# Design review: a nanobody against a STAS-like domain

The target is a STAS-like domain-containing protein from Rhodobacterales.

Target sequence: MVIFVNGVVPSCDTAQQGYAVFKVLSNALSHSDKPIRVDFAHIPNVTSSFVNTAFIPLLDALPFDEIKRRVVVVGANRQIANMLRTRMSAHSQRKAVAA

Starting nanobody, numbered sequentially along its chain: QVQLQESGGGLVMTGGSLRLSCAVSGRGTDDLVVAWFRQAPGKEREFVSGMNLRVGSTYSADSVKDRFTISRDKTKNTVYLQMNSLKPEDTAVYYCAAIGTLFNLEVVNPNQLDYWGQGTQVTVSS

This is the structural model for those sequences.
Amino acid sequence: MVIFVNGVVPSCDTAQQGYAVFKVLSNALSHSDKPIRVDFAHIPNVTSSFVNTAFIPLLDALPFDEIKRRVVVVGANRQIANMLRTRMSAHSQRKAVAA
Amino acid sequence: QVQLQESGGGLVMTGGSLRLSCAVSGRGTDDLVVAWFRQAPGKEREFVSGMNLRVGSTYSADSVKDRFTISRDKTKNTVYLQMNSLKPEDTAVYYCAAIGTLFNLEVVNPNQLDYWGQGTQVTVSS
């Protein structure tokens, strides 16, 4: 299954837009064990507010290795890839320090 | 942090096969996406094949997906590109490149990669 981000939201600027993507992604994950492709074609950038509501809640709901296997990010430019990397790394590091 | 070293390039006849190796060393190597790129004379670097080392998923350019296979030997920490049915148009310098990531990201643009090897020449003769 492919989720076209630009088909769900017109931009990736706000937490509300992130939550809209999260709802579509969560629903797709509930209905299939097959990988879900999240396609950022035509999205020039994302904010931390967007990432924090679109992807970070999955880290609390599912094992991280399961998310890596089941969610594939495609079409992401350098800014998007870096924002995803830094936000998810920061979240993972906070959990490791708390332990 | 991450160091990449290619080997296995050389001269091969049309229709032949060659296996490239990319030795990966440093910290956090299981959290890498490793991708092969190639650059023919006078052309830009283009994506060939990539792999997420943590989960083992692979992806390849349409022009090579039926002929090239990317794989990993975790015990040797080495990523391979098996190239079969080689054609003169496959002649290029082949580079392995990598970026660290905590999620499954397909990387196909050279400017997305943080670490690069020095390259290995592959020449396919008629």
């Amino acid at each position: 299954m492919v989720i076209f981000v630009n088909g769900v939201v017109p931009s990736c600027d706000t937490a509300q837009q992130g939550y809209a993507v999260f709802k579509v992604l969560s629903n797709a994950l509930s209905h299939s064990d097959k990988p879900i492709r999240v396609d950022f074609a035509h999205i020039p950038n994302v904010t931390s507010s967007f990432v924090n509501t679109a992807f970070i809640p999955l880290l609390d709901a599912l094992p991280f290795d399961e998310i890596k296997r089941r969610v594939v990010v495609v079409g992401a430019n350098r800014q998007i890839a870096n924002m995803l990397r830094t936000r998810m790394s920061a979240h993972s590091q906070r959990k490791a320090v708390a332990a | 942090q991450v160091q990449l070293q290619e080997s296995g390039g050389g001269l091969v006849m049309t229709g032949g096969s060659l296996r490239l190796s990319c030795a990966v060393s440093g910290r956090g190597t299981d959290d890498l996406v490793v991708a092969w790129f190639r650059q023919a004379p006078g052309k830009e670097r283009e994506f060939v094949s990539g792999m997420n080392l943590r989960v083992g998923s692979t992806y390849s350019a349409d022009s090579v997906k039926d002929r090239f296979t990317i794989s990993r030997d975790k015990t040797k920490n080495t990523v391979y590109l098996q190239m079969n049915s080689l054609k003169p148009e496959d002649t290029a310098v082949y580079y392995c490149a990598a970026i660290g990531t905590l999620f499954n990201l397909e990387v196909v643009n050279p400017n997305q990669l943080d670490y690069w090897g020095q390259g290995t020449q592959v020449t396919v003769s008629s």

All structures and binding outcomes here are computed predictions, not measurements.

## Trial 1: F103->Y/N111->L/L113->V

The F103->Y/N111->L/L113->V variant looks, in prediction, like a worse binder than the starting design, which remains the incumbent. In the binder's CDR3, F103 rests against target V73, L84, R85 and M88. The backbone of binder N111 hydrogen-bonds to target R78, which binder L113 only grazes. The variant cannot be placed reliably, so its contacts are unknown. A hydroxyl may be unwelcome in the largely nonpolar patch around position 103, but that change is not isolated.

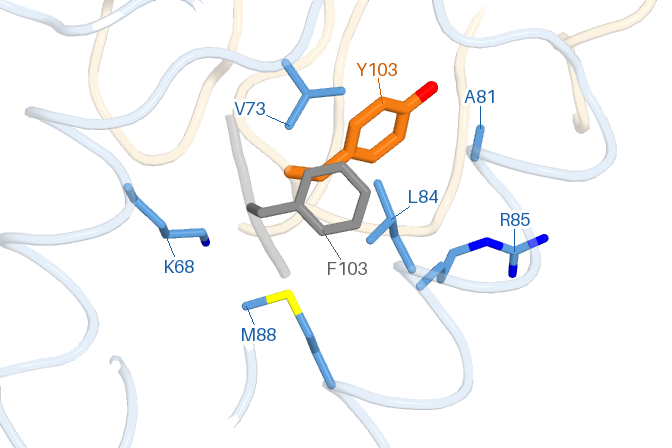
F103->Y, overlaid on the earlier pose near target V73, L84, R85 and M88, with the old side chain gray, the new one orange and target residues blue. These views use one predicted model apiece and draw its polar contacts as dashes; only those that persist from model to model count as bonds in the text.

## Trial 2: T101->V/L102->Y/L105->M

For T101->V/L102->Y/L105->M, the predicted outcome is a gain of affinity, and the variant becomes the incumbent. Binder Y102 keeps the leucine's contacts with target F64 and S89, adds M88 and hydrogen-bonds to S92. Binder M105 retains target V73 and reaches A81, while V101 stays peripheral. Nearby, binder F103 trades target L84 and R85 for F55 and I67. The longer side chains plausibly cover this hydrophobic surface more fully, though the credit cannot be divided.

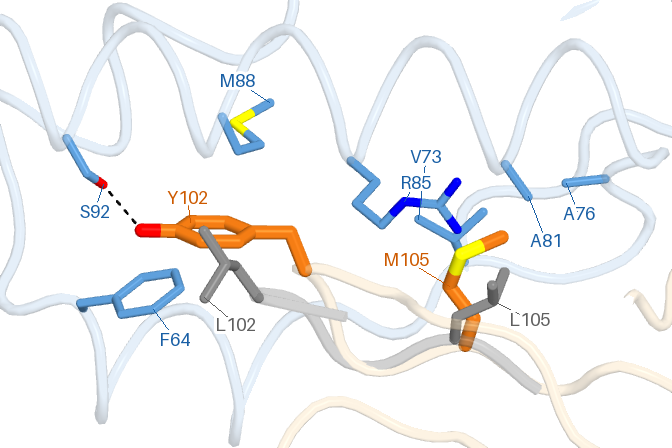
L102->Y and L105->M beside target F64, V73, A81, M88 and S92.

## Trial 3: G100->Y/F103->Y

G100->Y/F103->Y is expected to leave the binder far less able to bind the target, so the incumbent stays. Binder G100 makes a backbone hydrogen bond to target R85, and binder F103 sits among target F55, I67, V73 and M88. No dependable pose emerges for the variant. Both trials containing Y103 fare poorly, consistent with a cost for burying its hydroxyl, but a bulky ring at position 100 could also distort the loop.

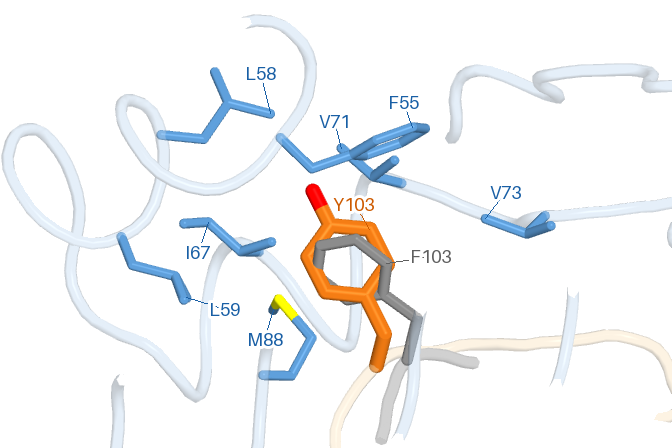
F103->Y among target F55, I67, V71, V73 and M88.

## Trial 4: G100->E/N104->G/Q112->E

It seems from the prediction that G100->E/N104->G/Q112->E binds much less strongly than the incumbent, and it is dropped. Binder N104 lies against target K68 and V72 and pairs its backbone with strand residue V73. Binder Q112 hydrogen-bonds to the backbone of target A76 and touches N77, while binder G100 bonds to target R85. The variant's placement is uncertain. Glycine at 104 removes a packing side chain and may loosen the strand pairing, although either glutamate could contribute.

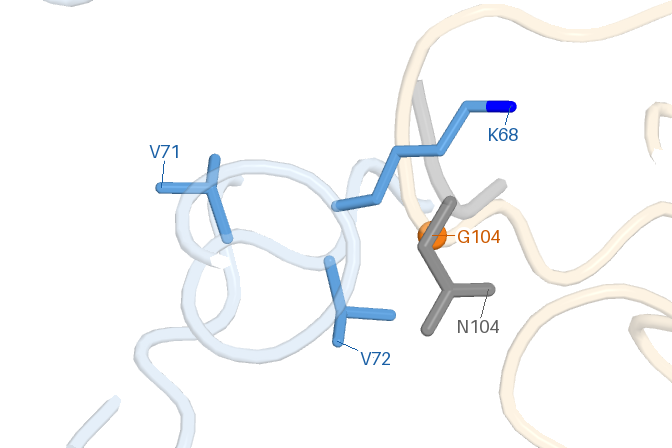
N104->G next to target K68, V71 and V72.

## Trial 5: F103->L

According to the prediction, F103->L makes the binder better at holding the target, and it is carried forward. The phenylalanine touches target F55, I67, V73 and M88, whereas the leucine keeps steady contact only with M88. The gain belongs to this change alone, yet the contacts do not explain it. A smaller aliphatic side chain may simply fit with less strain.

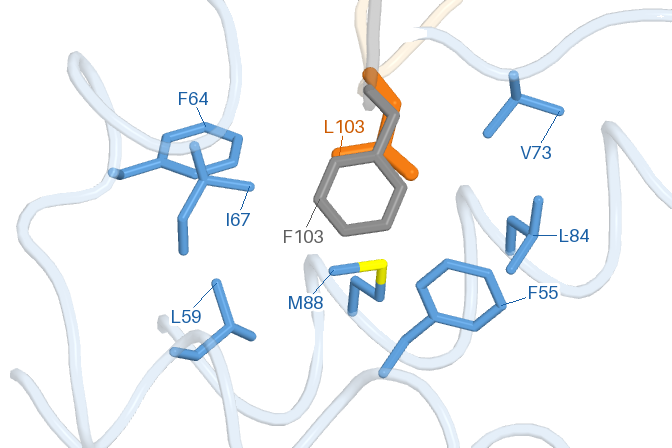
F103->L surrounded by target F55, I67, V73, L84 and M88.

## Trial 6: L103->M

If the binder takes on L103->M, its predicted engagement with the target is roughly preserved, and the incumbent keeps L103. Methionine retains the contact with target M88 and extends to strand residues V71 and V73. That extra reach brings no clear benefit, which suggests that the site accepts either medium-sized nonpolar side chain.

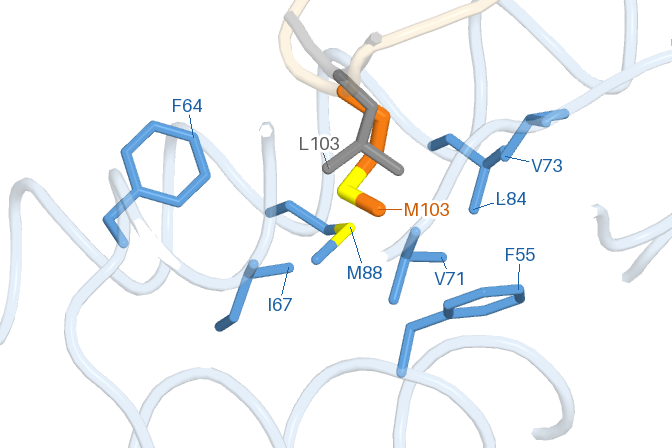
L103->M with target V71, V73, L84 and M88.

## Trial 7: N52->D/G100->P

The modelled N52->D/G100->P variant looks like a far better binder than the incumbent and replaces it. In the binder's CDR2, N52 has no consistent partner, but D52 forms a salt bridge with K68 on a target helix. Binder P100, like the glycine it replaces, only brushes target R85. The new charge pair is the visible gain, while proline may help by stiffening CDR3 in a suitable shape. The trial does not separate these effects.

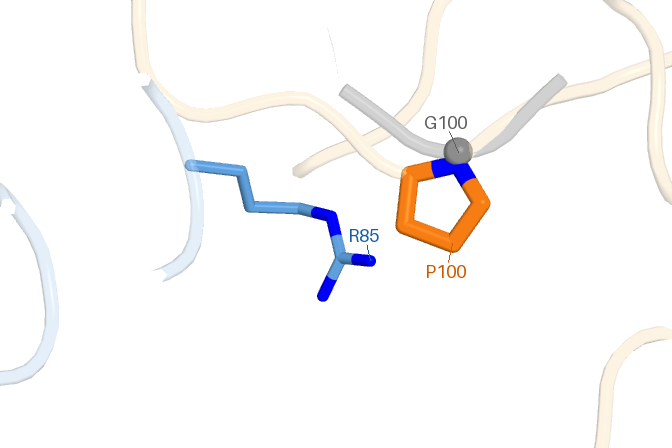
G100->P beside target R85.

## Trial 8: R54->A/E106->P/D114->L

For R54->A/E106->P/D114->L, the predicted outcome is a large loss of affinity, and the incumbent stands. Each replaced residue forms a salt bridge: binder R54 with target D65, binder E106 with target R37, and binder D114 with target R78. E106 also pairs its backbone with target V73. The variant has no trustworthy pose. Removing these charges probably hurts, and proline, lacking an amide hydrogen, may also disrupt the strand pairing.

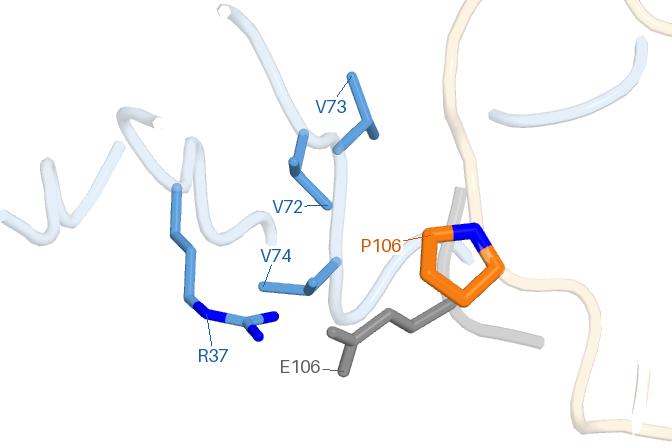
E106->P near target R37, V72, V73 and V74.

## Trial 9: R54->H/E106->Q

R54->H/E106->Q is predicted to leave the binder less able to bind the target and is not kept. Binder H54 still leans on target F64 and K68, and binder Q106 keeps its contacts along target V72, V73 and V74. However, the salt bridges to target D65 and R37 both become ordinary hydrogen bonds. With the packing partners unchanged, charge seems to matter at one or both positions.

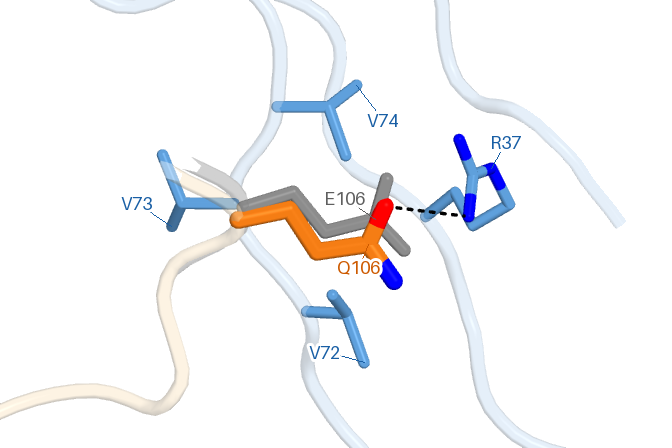
E106->Q alongside target R37, V72, V73 and V74.

## Trial 10: R54->N

It seems that the modelled R54->N variant binds less strongly than the incumbent, so R54 stays. The arginine lies across target F64 and K68 and pairs with D65, whereas the shorter asparagine only hydrogen-bonds to K68. Binder D52 also loses its salt bridge to target K68, and binder Y102 loses target L59. The long side chain may therefore help seat neighboring parts of the interface.

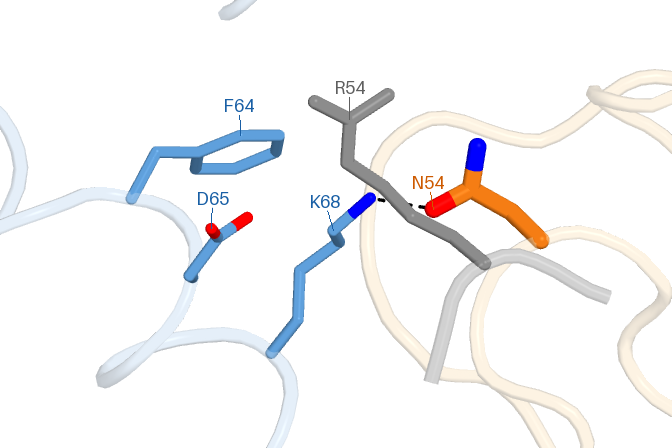
R54->N with target F64, D65 and K68.

## Trial 11: P100->E/L103->F

According to the prediction, P100->E/L103->F makes the binder much worse at holding the target, and neither change is kept. In the incumbent, L103 now contacts target F55, V73, L84 and M88. Phenylalanine gives up L84 for I67 and V71, and binder E100 gains a backbone hydrogen bond to target R85. Binder Y102, however, loses target L59 and its bond to S92. Trial 5 already favors leucine over phenylalanine, and losing proline's restraint may add to the cost.

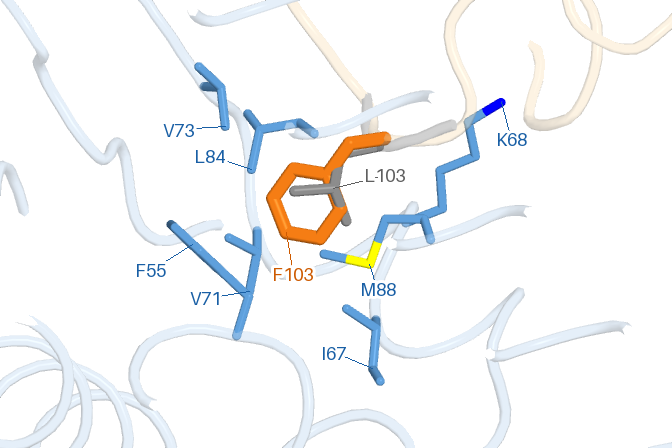
L103->F among target F55, I67, V71, V73, L84 and M88.

## Trial 12: P100->M/N104->D

If the binder takes on P100->M/N104->D, its engagement is expected to be severely impaired, so the incumbent is retained. Binder M100 gains a backbone hydrogen bond to target R85. Binder D104 still pairs with target V73 but loses both its packing against K68 and its bond to that residue's backbone. Binder E106 also slips off target V72. Aspartate lacks asparagine's side-chain hydrogen-bond donor, a plausible cause, although proline is removed at the same time.

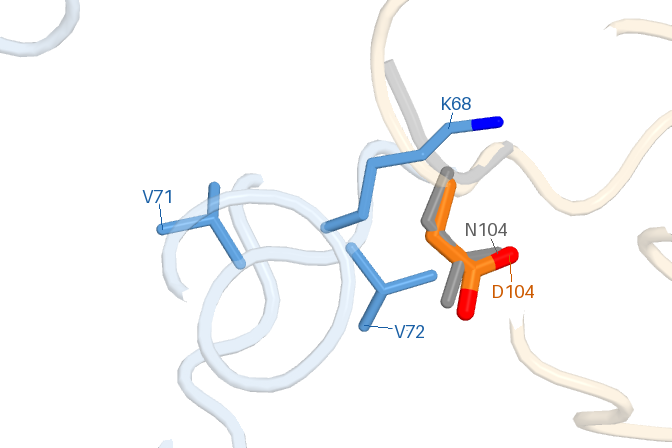
N104->D next to target K68, V71 and V72.

## Trial 13: V33->A/N111->S

The V33->A/N111->S variant looks, by computation, like a better binder and becomes the incumbent. Binder position 33, in CDR1, makes no consistent target contact with either side chain. Binder S111 merely skims target R78, giving up the backbone hydrogen bond made by N111. These contacts do not account for the gain, which may arise indirectly through loop shape.

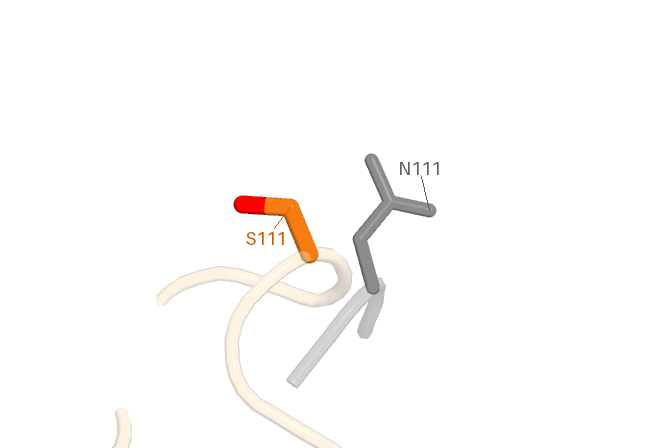
N111->S, with no target residue close enough to be drawn.

## Trial 14: R54->K/Y102->L/L103->A

For R54->K/Y102->L/L103->A, the predicted outcome is a steep loss of affinity, leaving the incumbent in place. Binder Y102 spans target L59, F64, R85, M88 and S89 and bonds to S92, while binder L103 fills the adjoining hydrophobic patch. Binder R54 rests on target F64 and K68. The variant cannot be positioned with confidence. Lysine preserves the charge, so shrinking both CDR3 side chains seems the likelier cause, though this is not isolated.

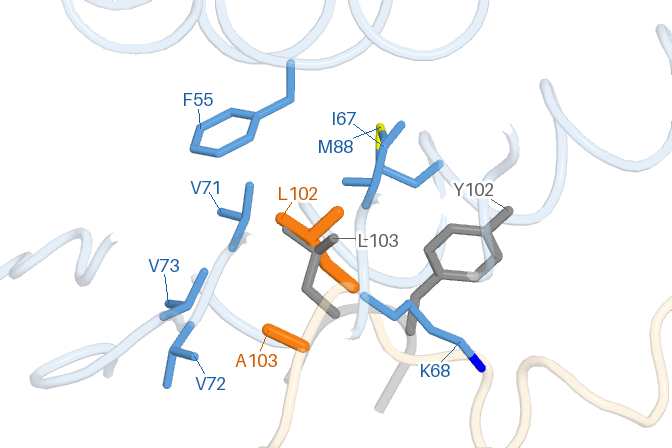
Y102->L and L103->A with target F55, I67, V71, V73 and M88.

## Trial 15: Y102->F/E106->D/D114->R

Y102->F/E106->D/D114->R is expected to leave the binder far less able to bind the target and is set aside. Phenylalanine lacks the hydroxyl that bonds to target S92, and aspartate shortens the side chain reaching target R37. Arginine at 114 puts a positive charge where the binder's aspartate pairs with target R78. Repulsion there is a reasonable suspect, but without a reliable pose none of these explanations can be singled out.

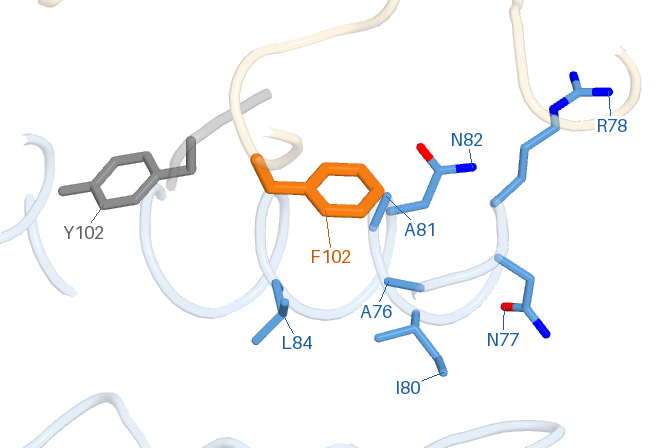
Y102->F, overlaid on the earlier pose, with target A76, N77, R78, A81 and L84.

## Trial 16: P100->D/L103->Q

It seems from the prediction that P100->D/L103->Q binds much less strongly than the incumbent, and it is not adopted. Binder Q103 keeps target M88 and hydrogen-bonds to the backbone of V71, but gives up F55, V73 and L84. Binder D100 gains a backbone bond to target R85, while binder Y102 loses target L59 and packs against S92. The new polar bonds apparently do not repay the loss of hydrophobic packing, proline's rigidity, or both.

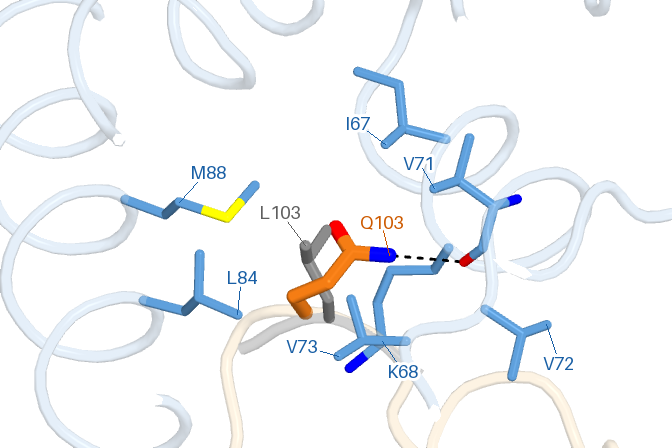
L103->Q near target V71, V73, L84 and M88.

## The resulting design

The best design overall comes from trial 13 and is predicted to bind far better than the start. It carries V33->A/N52->D/G100->P/T101->V/L102->Y/F103->L/L105->M/N111->S.

Final sequence: QVQLQESGGGLVMTGGSLRLSCAVSGRGTDDLAVAWFRQAPGKEREFVSGMDLRVGSTYSADSVKDRFTISRDKTKNTVYLQMNSLKPEDTAVYYCAAIPVYLNMEVVNPSQLDYWGQGTQVTVSS

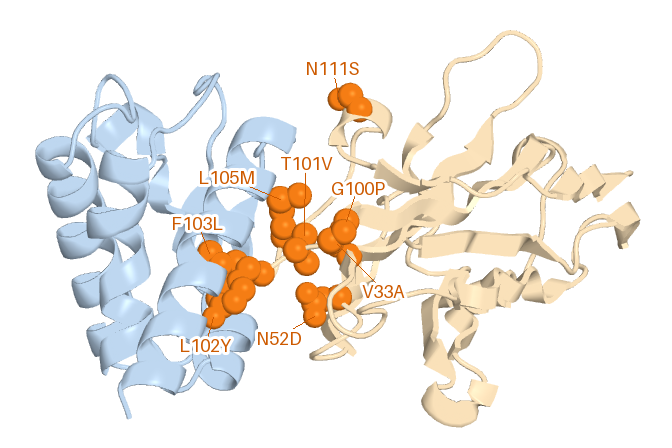
The whole final complex, with the target pale blue, the binder pale orange and side chains that differ from the start as orange spheres.

## What this target wants from a binder

The predictions favor an interface centered on binder positions 102 to 106. Tyrosine at 102 covers the target helices around F64 and M88 and bonds to S92. Position 103 suits a medium-sized nonpolar residue, leucine or methionine. Binder N104 and E106 pair their backbones with target V73, with nonpolar M105 between them. The N104 side chain also bonds to the backbone of target K68.

Around this core, the favored design places acids against the target's basic residues: binder D52, E106 and D114 meet target K68, R37 and R78, respectively. Arginine is preferred at binder 54, even though its salt bridge to target D65 is absent from the final model. Proline appears best at 100, although it is never tested alone.

The predictions argue against polar or very small residues at 103, shorter side chains at 54, glycine or aspartate at 104, and removing or reversing the acidic charges. Most of these cautions rest on combined changes. Extra contacts alone are a poor guide, since leucine at 103 improves predicted binding while initially touching less of the target.